# A nanobody against a nuclear transport factor 2 family protein

The surface this nanobody covers runs along one helix of the target and across the neighboring strands and loops, mixing nonpolar patches with polar and charged side chains. The target is a nuclear transport factor 2 family protein from Actinomycetes.

Target sequence: MDGSEQANTFFKISQLYARQTQAIDEGDIAQYSNTFALQAVIVNTANNSRLIGRDTIHSVAMDNFVARKAIRLQSRHFMFTPLIRYLDNGLIGASSRVLIMQILRHGFASILASVICDDIIVCGAGHEPTIQFRTISLSG

Starting nanobody: QVQLVESGGGLVQAGGSLRLSCAASGSIFSKFAMGWYRQAPGKQRELVAAISVDGEAYYADSVKGRFTLSRDNAKNTVYLQMNSLKPEDTAVYYCNVPLGGGYWGQGTQVTVSS

Computed backbone of the complex, before any changes:
Amino acid sequence: MDGSEQANTFFKISQLYARQTQAIDEGDIAQYSNTFALQAVIVNTANNSRLIGRDTIHSVAMDNFVARKAIRLQSRHFMFTPLIRYLDNGLIGASSRVLIMQILRHGFASILASVICDDIIVCGAGHEPTIQFRTISLSG
Amino acid sequence: QVQLVESGGGLVQAGGSLRLSCAASGSIFSKFAMGWYRQAPGKQRELVAAISVDGEAYYADSVKGRFTLSRDNAKNTVYLQMNSLKPEDTAVYYCNVPLGGGYWGQGTQVTVSS
């Protein structure tokens, strides 16, 4: 793979994560869920939970946003530069560190969690990249 | 690592009370905002109550005046006191931190008989 193709792929994945993190923090749950494939799976190894399918991912994210709004809690997801691996058949592995912060009324902020997201991404020609499989683990 | 464990469910007659607990463990960060959700068979999951780090609380209209949240910071635990229970309160109750995509555990079953 030449450097131009690698740079373009990295740009697309970086934009995917920018759209995703902005969307979940701002409550654009449709845009958030659309960053995942229709049958995407999210596994959180910290609590052994699984979300299967875009509709479930959307429903849980919406419930969480409703709760945050009800108690005037804002979230901030800071997703750091991914480490990219090129897999077979146009699949891409991406590993990123994420800081999740809670921002309270009057601007006080605290870190909730430092996590690692390990993603399998479909990035085909002519299509926006989507996440097929996400594994979330806590560092530590 | 943050782990949340729900407990305190059970079978109770209408008009009775239960206290649910949500204990956080393994965290190196202090208090969390916490939400209690419930899901009855064949129904969509709904937010029942939530509490911020600053102690600001929310209650769904269906439970106001009957349910009360409290925190015990020494035990990293949030409690949901449920009084005057009705058959329509029957559900699996889940606690969760309402940040990120969120995840659901097994929950704790509450059954209110008429």

Numbering is sequential along each chain, with no antibody scheme applied. All structures and binding outcomes here are computed, not measured.

At the start, framework residues Y37, R45, L47 and W104 lie against the target helix, CDR2 sits near its end, and CDR3 reaches between helix and strands. Every swap is made in the nanobody, and each variant is compared with the baseline, the best design so far.

## 1. Position 101

Swapping G to D at position 101 leaves predicted affinity about the same. This CDR3 glycine only grazes target Y32, L51, V60 and N64. Aspartate makes a hydrogen bond to Y32, but the cost of partly burying a charge may cancel the benefit. The baseline stays.

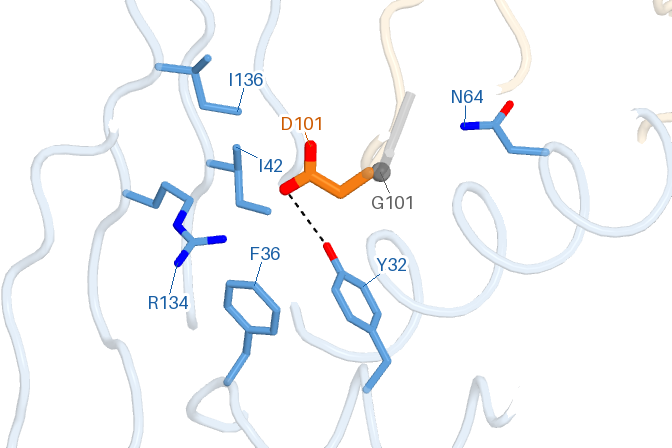
G to D at position 101 near target Y32 and N64, with the old side chain gray, the new one orange and target residues blue. In every panel, a dashed line is a polar contact in that particular model; the text follows the consensus of the predictions, so the two can differ.

## 2. Positions 32, 99 and 101

F to I at position 32, L to Q at position 99 and G to L at position 101 together make little difference in silico. Isoleucine loosens the CDR1 contact with target L112. Q99 trades packing against target R68 and S75 for a hydrogen bond to Q102, while L101 merely brushes target N44 and I100. Gains and losses may offset each other, and nothing is kept.

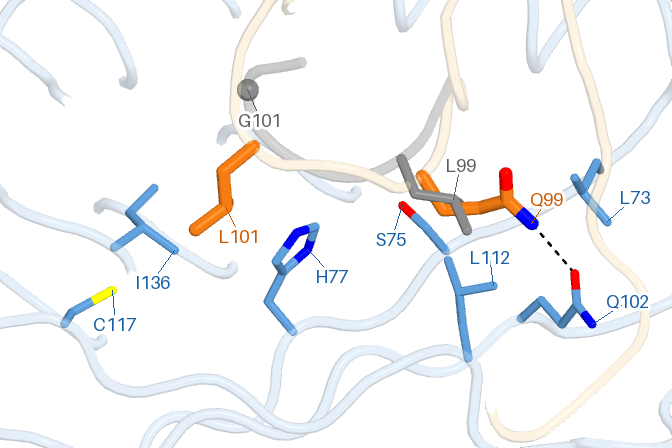
L to Q at position 99 and G to L at position 101, with target L73, Q102 and L112.

## 3. Positions 99 and 100

With L to Q at position 99 and G to M at position 100, the nanobody is predicted to bind better. Glutamine still rests against target L73 and L112, and its amide adds a bond to target Q102 that leucine cannot make. M100, like the glycine before it, makes only glancing contacts, now with target N44 and L112, and binder Y103 leaves N44. Neither swap is isolated, and both enter the baseline.

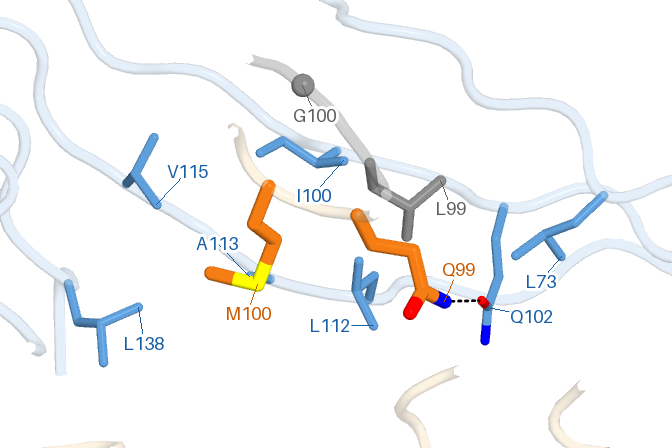
L to Q at position 99 and G to M at position 100, with target I100, Q102 and L112.

## 4. Positions 58, 99 and 101

Combining Y to I at position 58, Q to L at position 99 and G to W at position 101 makes the modelled interaction far weaker. In the baseline, these positions touch target A70, bond to Q102 and bond through the backbone to N64, respectively. The variant cannot be placed reliably, so contacts offer no explanation, though crowding by tryptophan is plausible. It is dropped.

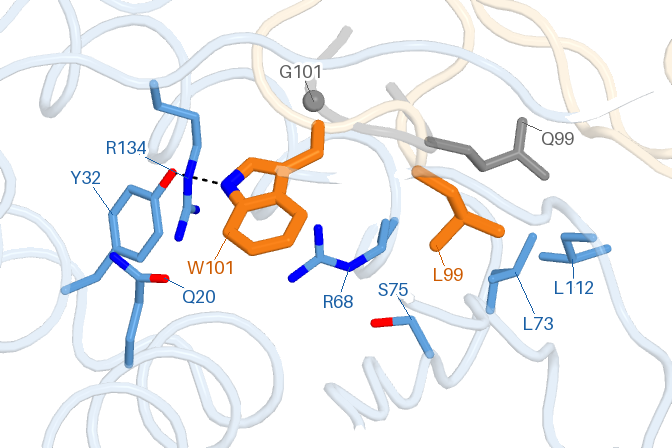
G to W at position 101 and Q to L at position 99, with target Y32, R68 and L112.

## 5. Positions 52, 53 and 58

Three CDR2 swaps, S to T at position 52, V to P at position 53 and Y to H at position 58, increase predicted affinity. T52 keeps the contact with target I71 and H58 the one with A70, while P53 touches target L104 more lightly than valine. Salt bridges from binder D54 to target R105 and from binder E56 to target R72 disappear. The contacts do not explain the gain, although proline may stiffen the loop. All three are carried forward.

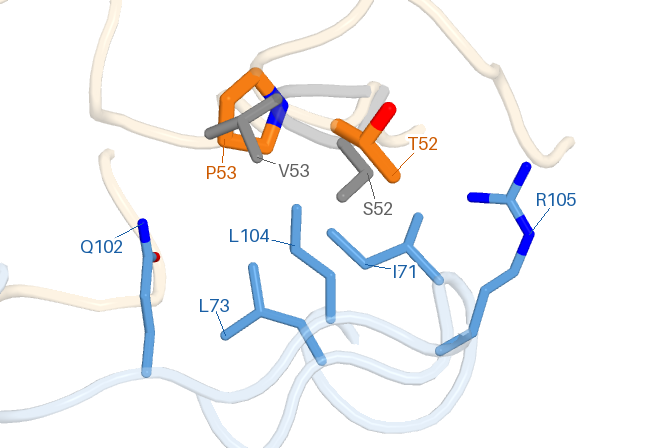
S to T at position 52 and V to P at position 53, with target I71 and L104.

## 6. Positions 56 and 58

E to Q at position 56 with H to F at position 58 is expected to hurt. Either ring lies against target A70. Glutamine stays beside target R105 but cannot form glutamate's salt bridge, which makes the lost charge the likelier cause. The baseline is unchanged.

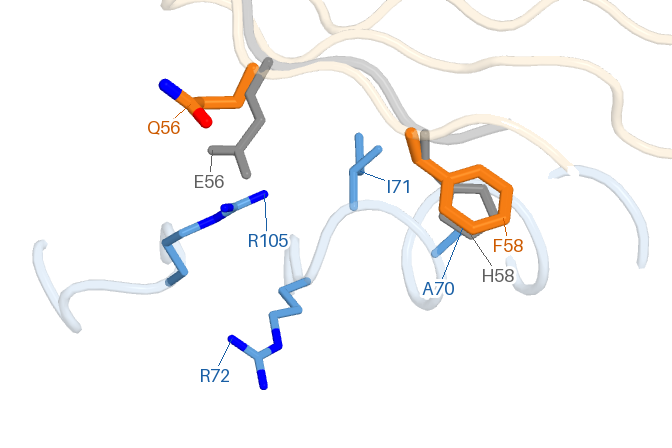
E to Q at position 56 and H to F at position 58, with target A70 and R105.

## 7. Positions 53 and 102

The variant with P to I at position 53 and G to Y at position 102 underperforms in silico. Isoleucine loses proline's light contacts around target L104. Tyrosine leans on target N44 and L138 but gives up glycine's backbone hydrogen bond to S49, and binder K31 loses its bond to target Q102. The new packing apparently does not repay these losses, and neither swap is kept.

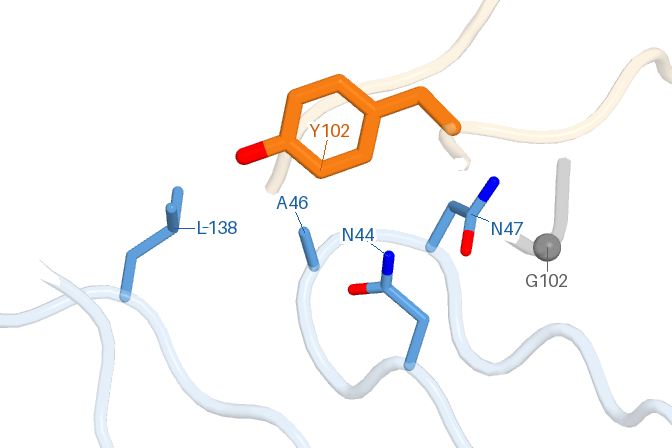
G to Y at position 102 near target N44 and L138, with the old binder laid onto the new pose.

## 8. Position 101

On its own, G to L at position 101 makes the modelled interaction stronger. Where glycine only skims target N44 and N64, leucine nestles against Y32, V60 and A61, a largely nonpolar patch suited to its branched side chain. The CDR3 backbone also gains hydrogen bonds, from positions 100, 101 and 102 to target N64, N44 and N47, respectively.

The same leucine misses this patch in variant 2, so its benefit seems to depend on the surrounding sequence. L101 joins the baseline.

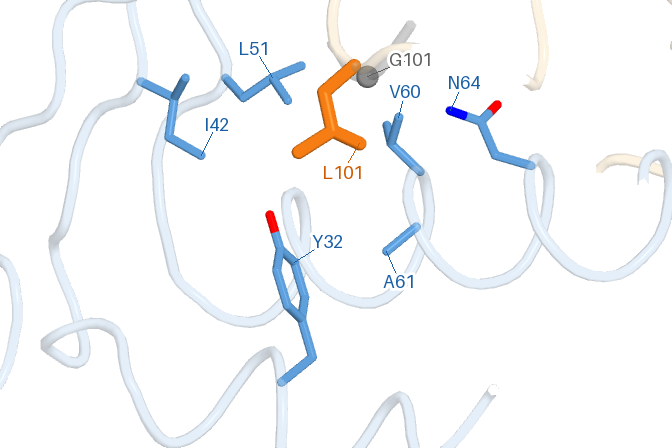
G to L at position 101, with target Y32, V60 and A61.

## 9. Positions 58 and 100

Predicted affinity decreases sharply with H to I at position 58 and M to R at position 100. In the baseline, H58 touches target A70, and M100 now lies against target I100, L112 and A113. The variant has no trustworthy pose and is discarded. A charge would probably suit that greasy site poorly, but I58 also appears in variant 4 and may share the blame.

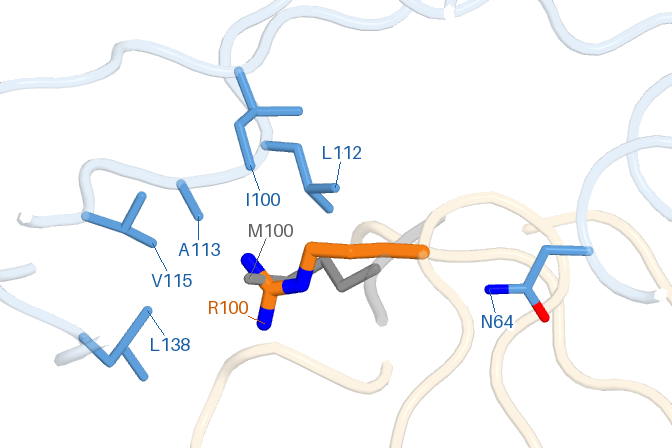
M to R at position 100 near target I100, L112 and A113, with the variant laid onto the earlier design's pose.

## 10. Position 103

Y to F at position 103 is predicted to bind about as well as the baseline. The ring still covers target N44 and A46 and adds N47, while binder M100 slips off target L112. The hydroxyl appears dispensable, but tyrosine stays.

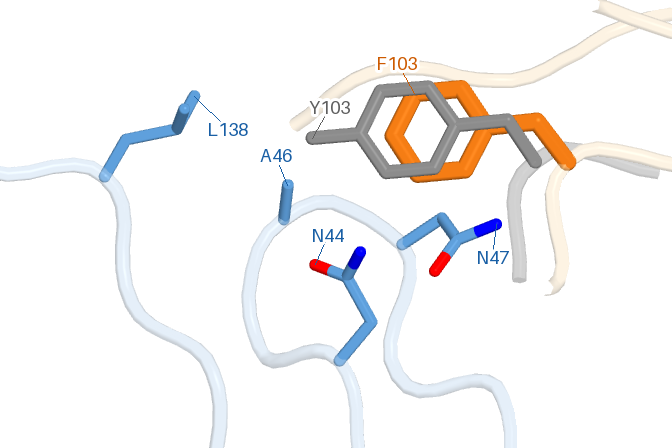
Y to F at position 103, with target N44, A46 and N47.

## 11. Position 101

After L to N at position 101, the nanobody is predicted to bind worse. Asparagine bonds to target Y32 but gives up leucine's packing against Y32, V60 and A61, and binder M100 and Y103 lose contacts too. The two side chains are similar in size, which suggests that nonpolar character matters here. Leucine is retained.

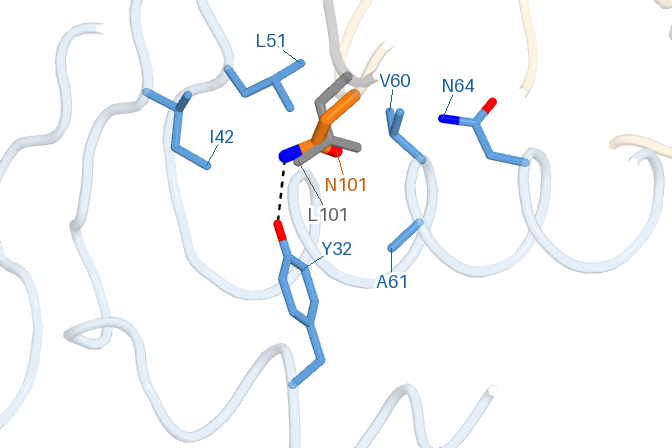
L to N at position 101, with target Y32, V60 and A61.

## 12. Position 56

Swapping E to W at position 56 leaves the modelled interaction essentially level. The salt bridge to target R105 goes, but the indole lies against both R105 and I71. That extra packing may compensate in a way the glutamine of variant 6 cannot. The baseline keeps glutamate.

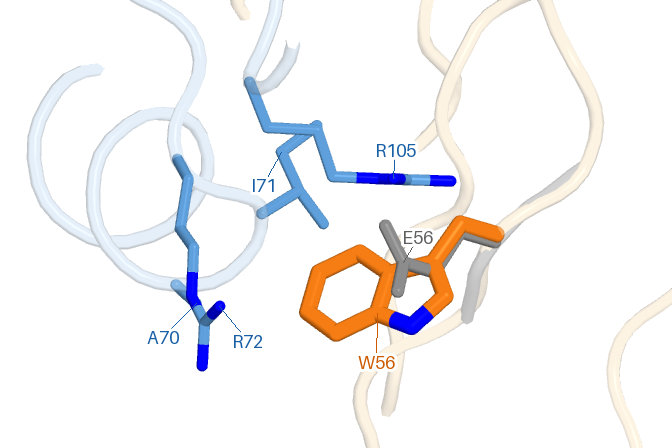
E to W at position 56, with target I71 and R105.

## 13. Position 56

E to D at position 56 has little effect on predicted affinity. The shorter acid preserves the salt bridge to target R105 and adds a hydrogen bond to H106. Either chain length seems adequate, and the swap is not adopted.

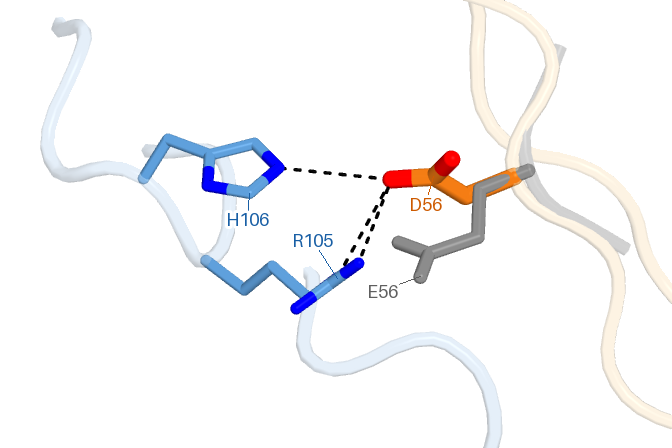
E to D at position 56, with target R105 and H106.

## 14. Positions 32, 54 and 98

Together, F to M at position 32, D to N at position 54 and P to A at position 98 weaken the modelled interaction. Methionine hardly reaches target L112, and N54 loses an already faint contact with target R105. Alanine keeps the backbone bond to target R68 but lacks proline's packing against N64 and A67. Binder N96 and M100 also lose their bonds to N64, so proline may help shape CDR3, though its role is not isolated. The baseline stands.

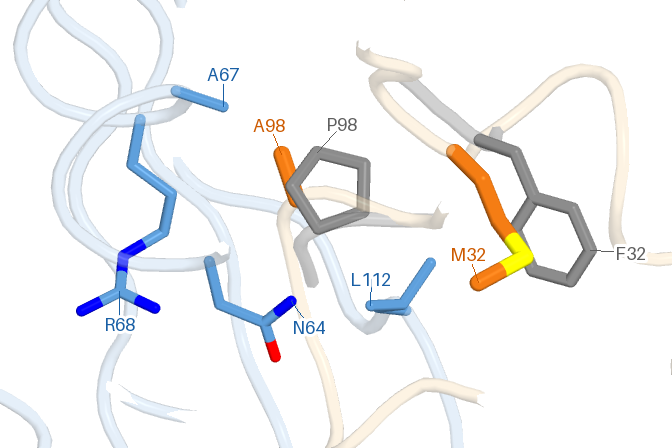
P to A at position 98 and F to M at position 32, with target N64, A67 and L112.

## 15. Positions 54 and 102

D to Y at position 54 with G to R at position 102 roughly matches the baseline in silico. Position 54 remains peripheral. Arginine rests on target N47 in place of glycine's backbone bonds to N47 and S49. Binder K31 and N96 lose hydrogen bonds too, but Y103 gains a backbone bond to target S49 and a contact with T56, perhaps evening the balance. Neither swap is kept.

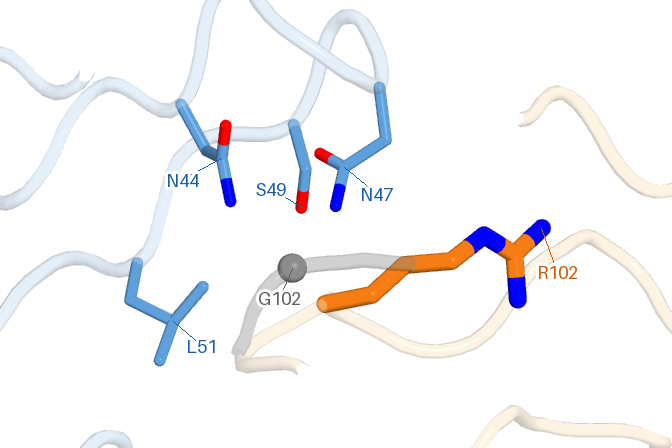
G to R at position 102, with target N47 and S49.

## 16. Position 101

With L to W at position 101, predicted affinity decreases. The indole lies against target N44 and I136 instead of Y32, V60 and A61, and binder G102 loses its bond to target N47. Tryptophan is probably too bulky for the site, and leucine stays.

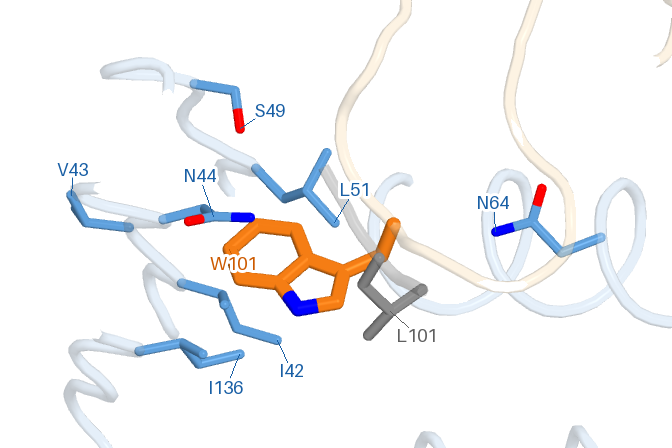
L to W at position 101, with target N44 and I136.

## The best design and what the target favors

Variant 8 is the best overall and is predicted to bind far better than the start, with a confidently modelled interface. It carries T52, P53, H58, Q99, M100 and L101.

Final nanobody: QVQLVESGGGLVQAGGSLRLSCAASGSIFSKFAMGWYRQAPGKQRELVAAITPDGEAHYADSVKGRFTLSRDNAKNTVYLQMNSLKPEDTAVYYCNVPQMLGYWGQGTQVTVSS

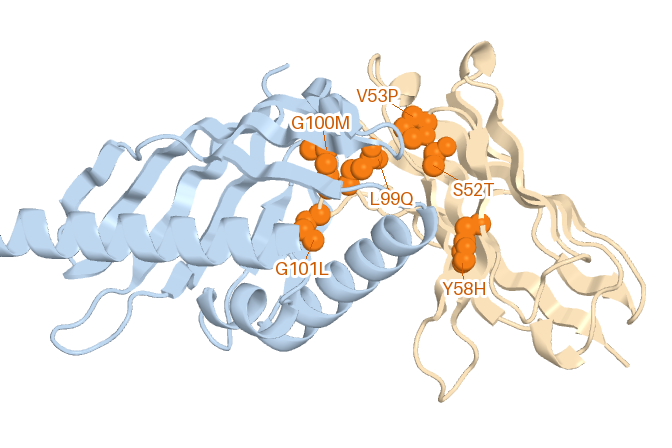
The final complex, with the target pale blue, the binder pale orange and side chains that differ from the start as orange spheres.

The predictions favor a CDR3 that combines nonpolar packing with backbone hydrogen bonds. The clearest preference is at position 101, where a medium-sized hydrophobic side chain against target Y32, V60 and A61 does better than asparagine or tryptophan. With less certainty, since their swaps come in groups, the predictions also favor proline at 98 against the helix, glutamine at 99 reaching target Q102, and methionine at 100 on the nonpolar strand surface. Glycine serves well at 102, and either tyrosine or phenylalanine at 103.

Around this core, binder F32 covers target L112, and the framework engages target D63. In CDR2, the predictions favor T52, P53 and H58 as a set, with an acid or a broad aromatic ring at 56 beside target R105. They argue against losing that salt bridge without new packing. Isoleucine at 58 and arginine at 100 are also best avoided, since both occur only in variants with far weaker predicted binding.